The target was the receiver domain of a two-component response regulator from Bacteroidota: MKNLNLYLADDDNDDRELFVEALSEIDIPTTVTQFDNGVDLMDDLFSAKPLPDAIYLDLNMPLMNGFECLTDIRNFQRFDAIKVIVYSTFHRDREVNQLQTDGANQYIQKPTSFEDLKIMLHKSLESMASASTTEEGNTPFVILV

The starting design was a 71-residue minibinder: MEPEDREAERRRRIEILREEARSLEQFIERLQRIFQNSKDSEDREKIRRLLFRMRAMLRELRAQLRREERQ

This is the structural model for those sequences.
């Protein structure tokens, strides 16, 4: 199974640590690069380095927030292959639906338990790792337990 | 590659270049606004570095576009 190269953009250090810890308990191989603001995320995306397979994107970040990052990422064709998973606190249904329209591939509301976090991340990662099944589009936009 | 396929591919490259240029212009405009509203010196330096790179990319892209449009 090929390693998934993941970016995590979130200004909350505790949330980043929990995310990484949850990934370590999922038996899908991943590498995580972390960012605490949208400007550093975008700077990295325009570097010469290989692009990530997916970005887990918090909406509430300083400098450039996650809504702005999503818009800018989706405005460049060079980033079309990157899966963008919005990983954030509660938002109203209208805002969540707008994220899908803006080009987000999945939405995960940050759960209140570590076990739920592992379940949601596992589902998200499985949808990306299962490209060999040829079945696509059956993964719901909102990932739930 | 046949000549008509080569010409179709050229037109596609021009469309891609034009779209990316528009996206760079919009992104640069957003970065300029963020820079103007930012007060922290470290934040301003990060934005300035990214702006410099994006402006350089846009100049390169516009030069490529002119070359493709002239044939």
């Amino acid at each position: 199974m090929k390693n998934l190269n993941l970016y995590l953009a979130d200004d909350d250090n505790d949330d980043r640590e929990l995310f990484v810890e949850a990934l370590s308990e999922i038996d899908i191989p991943t590498t995580v690069t972390q960012f605490d603001n949208g400007v550093d995320l975008m700077d990295d995306l325009f570097s010469a380095k290989p692009l990530p397979d997916a970005i887990y994107l918090d909406l509430n970040m300083p400098l450039m927030n996650g809504f702005e990052c999503l818009t800018d990422i989706r405005n460049f064709q060079r980033f079309d292959a990157i899966k963008v998973i919005v990983y954030s606190t509660f938002h109203r249904d209208r805002e969540v639906n707008q994220l899908q329209t803006d080009g987000a591939n999945q939405y995960i509301q940050k759960p209140t338990s570590f076990e739920d976090l592992k379940i949601m991340l596992h589902k998200s990662l499985e949808s990306m790792a299962s490209a060999s099944t040829t079945e696509e589009g059956n993964t719901p936009f909102v990932i739930l337990v | 590659m046949e000549p008509e396929d080569r010409e179709a591919e050229r037109r596609r490259r021009i469309e891609i270049l034009r779209e990316e240029a528009r996206s760079l212009e919009q992104f640069i405009e957003r970065l300029q606004r963020i820079f103007q509203n930012s007060k922290d010196s470290e934040d301003r330096e990060k934005i300035r570095r990214l702006l410099f790179r994006m402006r350089a990319m846009l100049r390169e892209l516009r030069a490529q576009l002119r070359r493709e449009e002239r044939q």

Two binder helices lay across a target site combining hydrophobic residues (Val39, Met42, Phe46, Leu63, Met64, Phe76) with polar and charged ones (Asp40, Asp43, Asp72, Asn75, Arg78). Nothing here was made or assayed, so all structures and binding effects are predictions. Each mutant was built on and compared with the incumbent, the best design so far. Residues belong to the binder unless labelled as the target's.

## Mutant 1

In p.Leu31Tyr + p.Leu50Val, the original leucines grazed target Met64 and rested on target Asp43, respectively. The ranking hardly moved, and the starting design stayed. Tyr31 packed on target Met64 and hydrogen-bonded to target Asp72, but Phe27 lost both target methionines, possibly cancelling the gain.

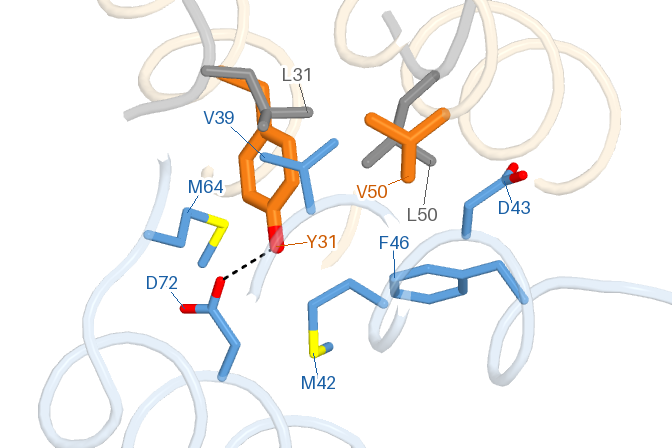
p.Leu50Val and p.Leu31Tyr near target Asp43, Met64 and Asp72, with old side chains gray, new ones orange and target residues blue. Only one of the repeated predictions is pictured each time, with dashes for its possible hydrogen bonds; the text goes by what most predictions agree on, which may be fewer bonds.

## Mutant 2

Next came p.Ile16Ser + p.Ser23Ile + p.Ile34Tyr. Ile16 had brushed target Gln77, Ser23 had hydrogen-bonded to the target's Asn75 backbone, and Ile34 had touched target Met64. The set was predicted to be harmless, without displacing the incumbent. Ile23 kept its packing but lost the hydrogen bond, while Tyr34 made one to target Glu68, perhaps an even trade.

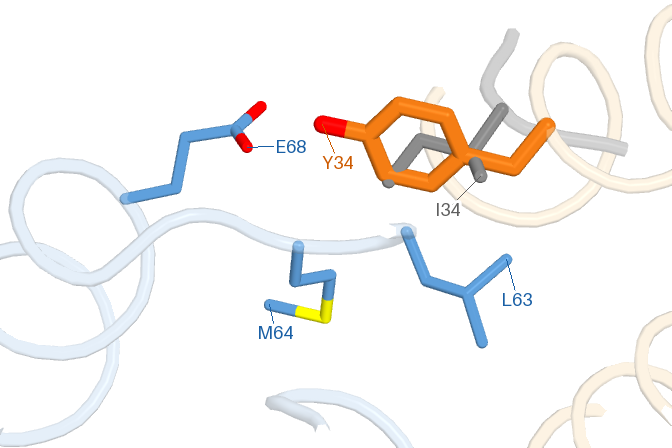
p.Ile34Tyr beside target Leu63, Met64 and Glu68.

## Mutant 3

With p.Glu20Gln + p.Gln26Met + p.Arg53Ala, two charges changed. Glu20 had paired with target Arg78, and Arg53 with target Asp43, also bonding to the target's backbone. Gln26 barely reached target Asn75. This was a poorer predicted binder. Neither Gln20 nor Ala53 held a steady contact, so the lost salt bridges were the likely cost.

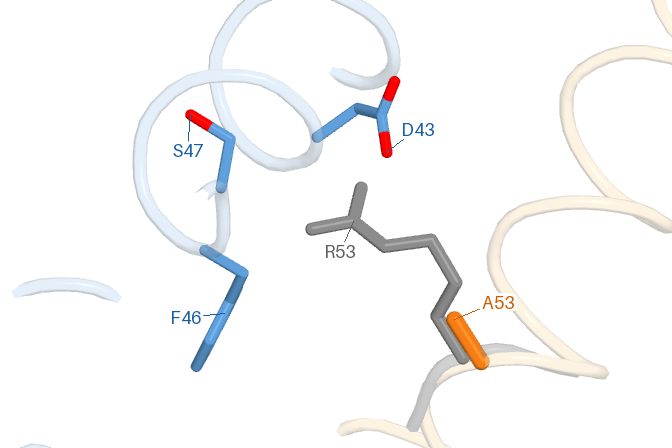
p.Arg53Ala beside target Asp43, Phe46 and Ser47.

## Mutant 4

The combination p.Glu20Arg + p.Ile34Thr + p.Arg53Pro replaced the same two salt-bridging residues and a contact with target Met64. It ranked far worse, and no binding arrangement could be modelled reliably. Arg20 might have repelled target Arg78, while proline, lacking a backbone NH, could have disrupted the second helix.

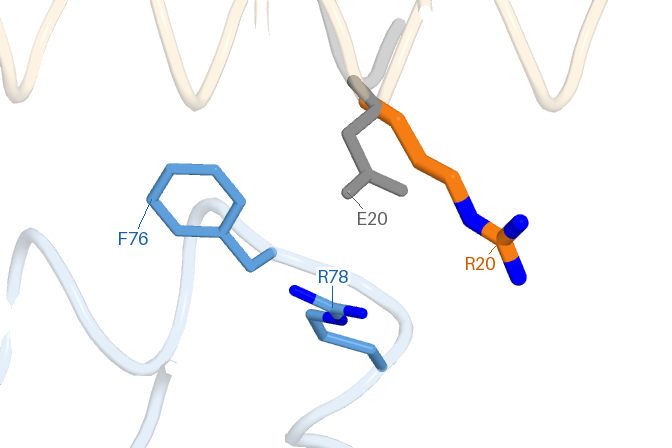
p.Glu20Arg, laid onto the earlier pose, near target Phe76 and Arg78.

## Mutant 5

Before p.Glu19Thr + p.Asp43Leu + p.Arg53Lys, Glu19 skimmed target Gln77, the binder's own Asp43 touched target Leu63, and Arg53 gripped target Asp43. The mutations were predicted to be harmful. Lys53 kept the salt bridge but not the backbone hydrogen bonds, suggesting that arginine's branched tip offered more than charge. Glu20 also lost its salt bridge.

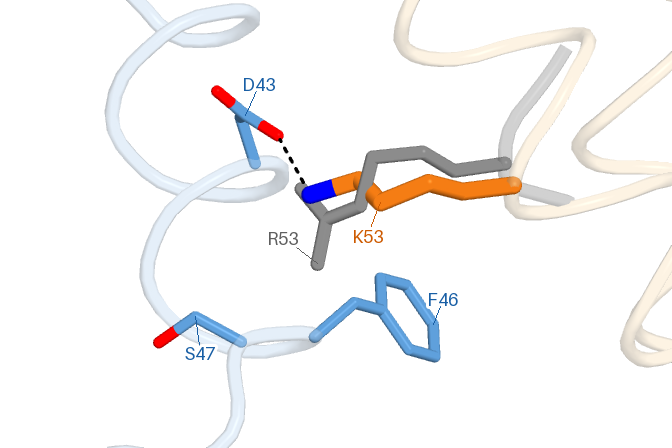
p.Arg53Lys beside target Asp43, Phe46 and Ser47.

## Mutant 6

All three residues replaced in p.Arg53His + p.Met54Gln + p.Met57Phe had contacted target Phe46, and Arg53 also held target Asp43. The result was a much poorer predicted binder. Gln54 and Phe57 still packed on target Phe46, but the shorter, mostly neutral His53 scarcely reached the aspartate. A polar glutamine may also have suited the ring less well.

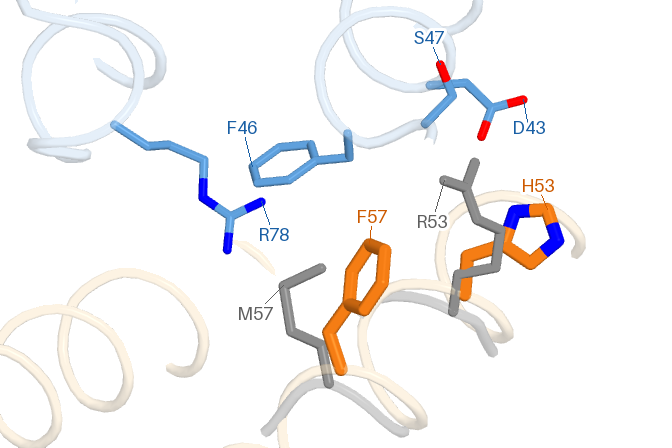
p.Arg53His and p.Met57Phe near target Asp43, Phe46 and Arg78.

## Mutant 7

The first helix received p.Ser23Ala + p.Phe27Thr + p.Arg30Tyr. Ser23 had bonded to target Asn75, Arg30 had paired with target Asp72, and Phe27 had nestled among target Met42, Phe46, Met64, Asp72 and Phe76. The mutant ranked far worse. Thr27 touched only target Asp72, and Tyr30 bonded to target Glu68. These new hydrogen bonds probably could not repay an emptied hydrophobic pocket and the lost polar links.

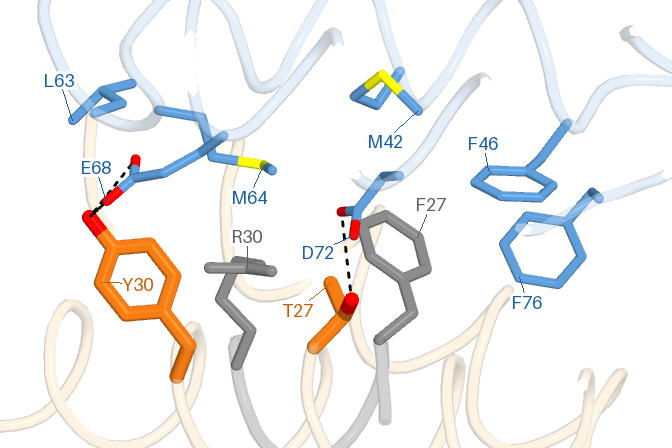
p.Phe27Thr and p.Arg30Tyr near target Met42, Phe46, Glu68, Asp72 and Phe76.

## Mutant 8

In p.Ser23Gln + p.Phe27Met + p.Asp43Thr, the old residues had met target Asn75, the hydrophobic pocket and target Leu63, respectively. This one ranked worse. Gln23 and Thr43 kept similar partners, and Met27 retained most of the pocket but missed target Phe76. A flexible chain may have filled that space less well than a flat ring.

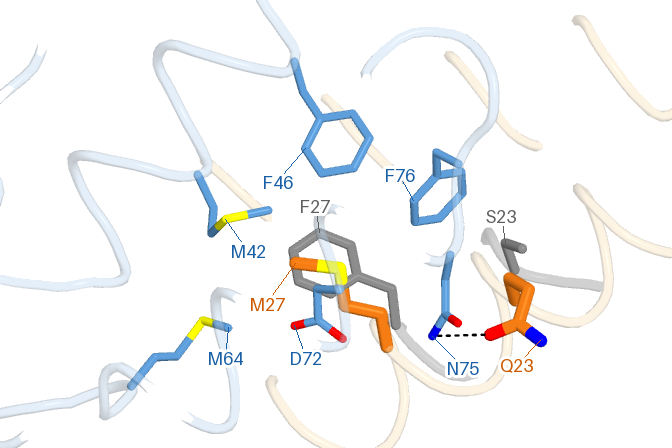
p.Phe27Met and p.Ser23Gln near target Met42, Phe46, Asn75 and Phe76.

## Mutant 9

The set p.Glu19His + p.Met54Lys + p.Met57Ala altered a faint contact with target Gln77 and both methionines on target Phe46. It was predicted to be harmful. His19 bonded to the target's Asn75 backbone, but Ala57 lost contact, and Lys54 put positive charge near target Arg78, which no longer paired with Glu20. Repulsion and thinner packing were plausible causes.

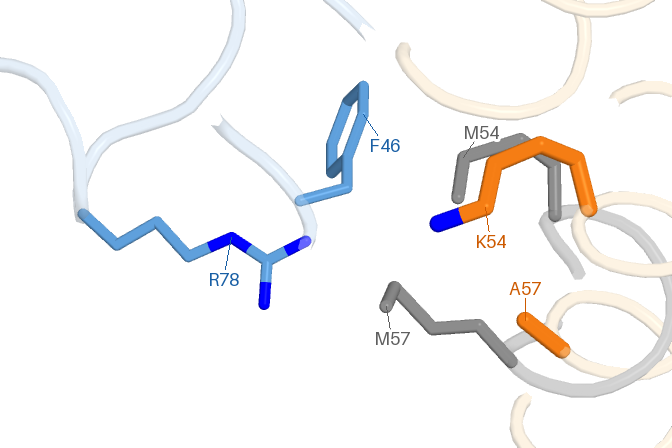
p.Met54Lys and p.Met57Ala near target Phe46 and Arg78.

## Mutant 10

With p.Phe27Trp + p.Met54Ala, the pocket residue grew and a partner of target Phe46 shrank. The pair ranked far worse and yielded no trustworthy pose. Tryptophan may have been too bulky, or alanine too small; the two effects could not be separated.

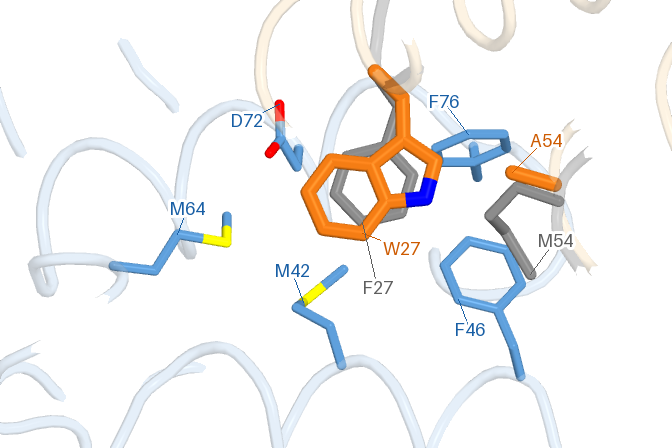
p.Phe27Trp and p.Met54Ala near target Met42, Met64 and Phe76.

## Mutant 11

Ahead of p.Leu24Ile + p.Arg49Lys + p.Met57Leu, Leu24 touched target Phe76, Met57 touched target Phe46, and Arg49 had no steady partner. The mutant was a better predicted binder and became the incumbent. Ile24 and Leu57 preserved their contacts, Lys49 added a salt bridge to target Asp43, and Leu50 now reached target Val39 and Met42. Both the extra charge pair and the packing could have helped.

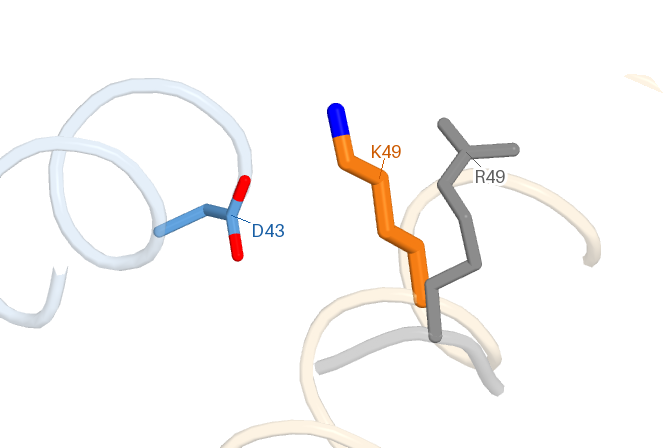
p.Arg49Lys beside target Asp43.

## Mutant 12

Neither residue changed by p.Gln32Glu + p.Arg48Gln had steadily touched the target. The pair ranked better and was carried forward. The replacements made no steady contact either, so the contacts did not explain the gain.

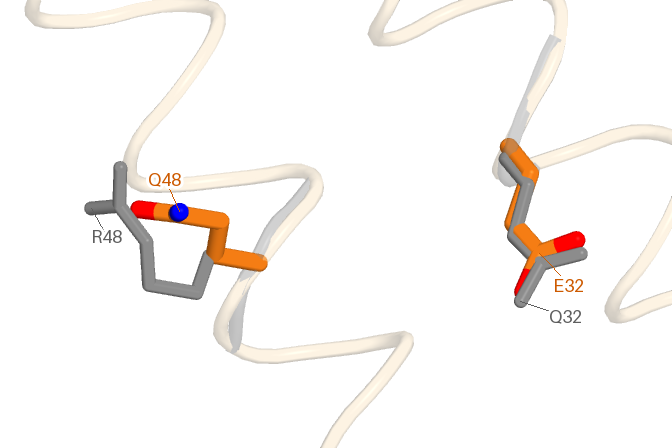
p.Gln32Glu and p.Arg48Gln, with no target residue close enough to draw.

## Mutant 13

The pair p.Lys46Gln + p.Arg53Ile replaced the salt-bridge partners of target Asp40 and Asp43, respectively. It was predicted to be very harmful. Both new side chains only grazed the target. Neutral residues presumably left these neighbouring aspartates poorly compensated, even with Lys49 available.

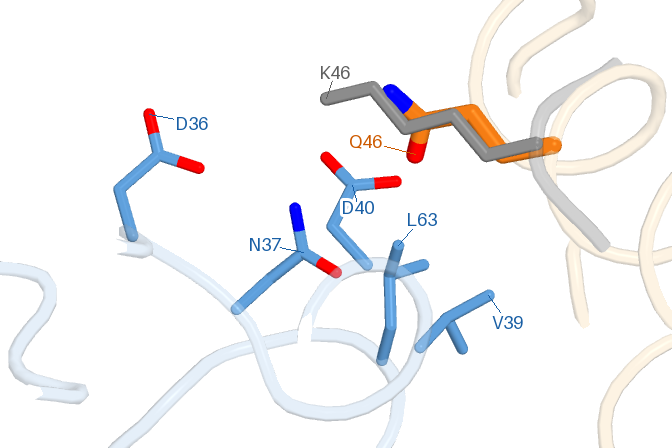
p.Lys46Gln near target Asn37, Val39, Asp40 and Leu63.

## Mutant 14

In p.Glu20Arg + p.Ile47Asn, the former residues had paired with target Arg78 and packed on target Val39. The mutant ranked worse. It adopted a different pose, with Arg20 on target Pro62 and Leu63, and Asn47 faintly touching target Phe76. Reversing a charge while making a hydrophobic contact polar probably undermined the original fit.

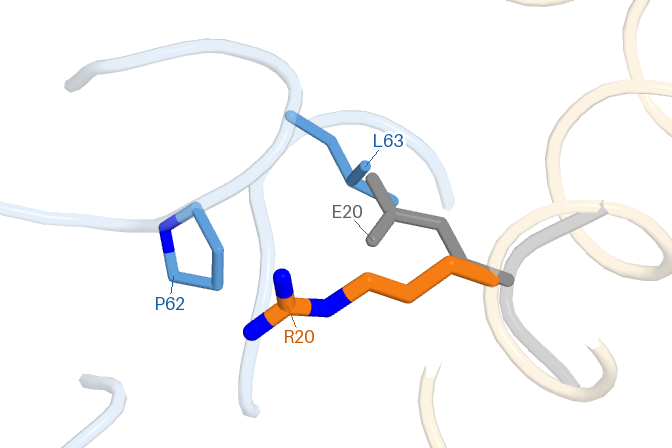
p.Glu20Arg near target Pro62 and Leu63, with the old binder laid onto the new pose.

## Mutant 15

Next was p.Glu19Pro + p.Glu20Leu + p.Arg53Gln. In this incumbent, Glu19 hydrogen-bonded to target Gln77, while Glu20 and Arg53 held target Arg78 and Asp43. A poorer predicted binder resulted. Leu20 packed on target Phe76, but all three polar links vanished, as did packing on target Val39. Proline may also have strained the first helix.

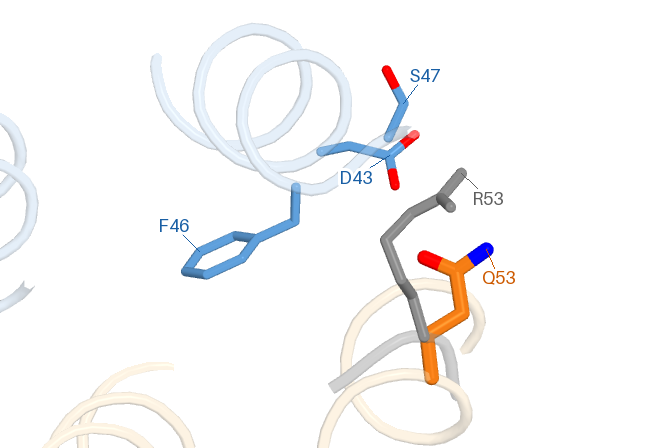
p.Arg53Gln beside target Asp43, Phe46 and Ser47.

## Mutant 16

The mutations p.Glu19Ala + p.Glu20Lys + p.Phe27Val replaced the partners of target Gln77, target Arg78 and the pocket. They ranked far worse, leaving no dependable model of the complex. Valine was probably too small for the pocket, and lysine would have faced a like charge.

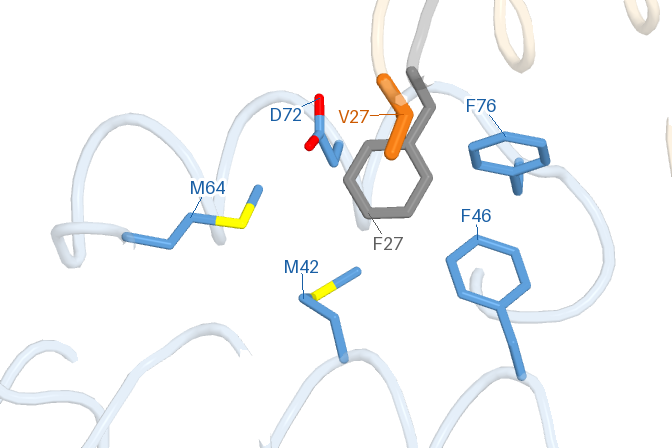
p.Phe27Val near target Met42, Phe46, Met64 and Phe76.

## Mutant 17

Before p.Arg53Ser + p.Leu57Ile, both residues leaned on target Phe46, and Arg53 also contacted target Asp43 and Ser47. The pair was predicted to be harmful. Ile57 kept its packing, whereas Ser53 hardly reached target Asp43, making the missing arginine the likelier cause.

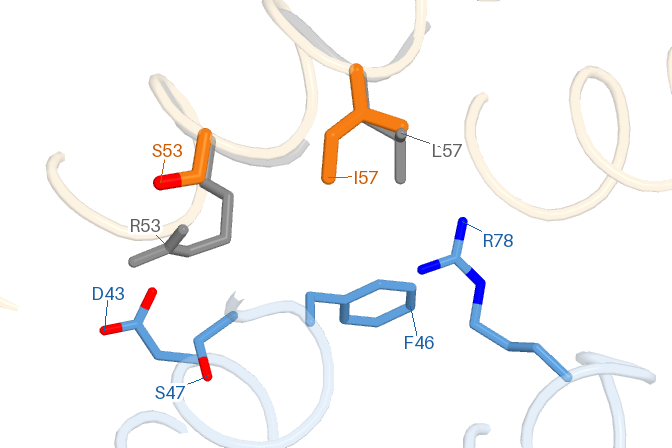
p.Arg53Ser and p.Leu57Ile near target Asp43, Phe46 and Ser47.

## Mutant 18

In p.Met1Asn + p.Ala21Ile + p.Ile34Leu, only Ile34 had touched the target, lightly, at target Leu63 and Met64. This mutant ranked better and took over as the incumbent. Leu34 packed on target Leu63, perhaps because its branch sat farther from the backbone. Asn1 and Ile21 made no steady contact, though indirect contributions remained possible.

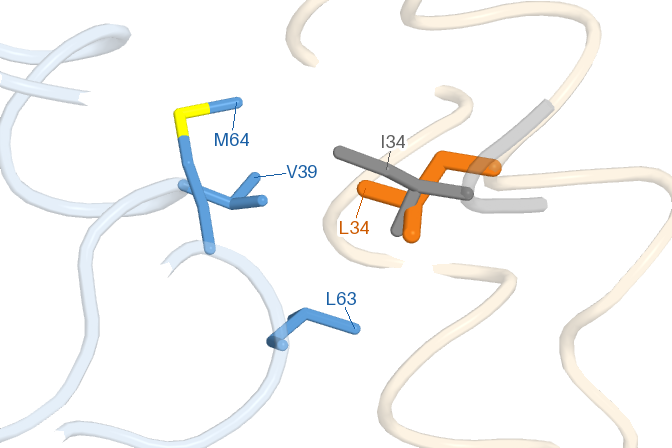
p.Ile34Leu beside target Val39, Leu63 and Met64.

## What the predictions favored

The best design combined the mutations of mutants 11, 12 and 18, and ranked far better than the start, with a confidently modelled interface: NEPEDREAERRRRIEILREEIRSIEQFIERLERLFQNSKDSEDREKIQKLLFRMRALLRELRAQLRREERQ

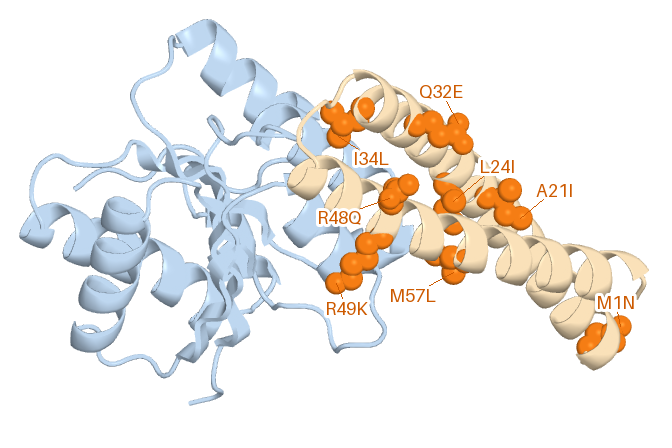
The final complex, with the target pale blue, the binder pale orange and side chains differing from the start as orange spheres.

Mutations always came in groups, so individual roles were inferences. The predictions favored Phe27 at the centre, among target Met42, Phe46, Met64 and Phe76. Aliphatic side chains surrounded it: Ile24 on target Phe76, Leu34 on target Leu63, Ile47 and Leu50 on target Val39, and Met54 and Leu57 on target Phe46.

Around this core, the models favored complementary charges: Glu20 for target Arg78, Arg30 for target Asp72, Lys46 for target Asp40, and Lys49 with Arg53 for target Asp43. Every mutant that replaced Glu20, Phe27 or Arg53 ranked lower, even with lysine at 53. The predictions argued against resizing Phe27, neutralizing the salt bridges, placing positive charge near target Arg78, thinning the packing on target Phe46 or putting proline in the helices.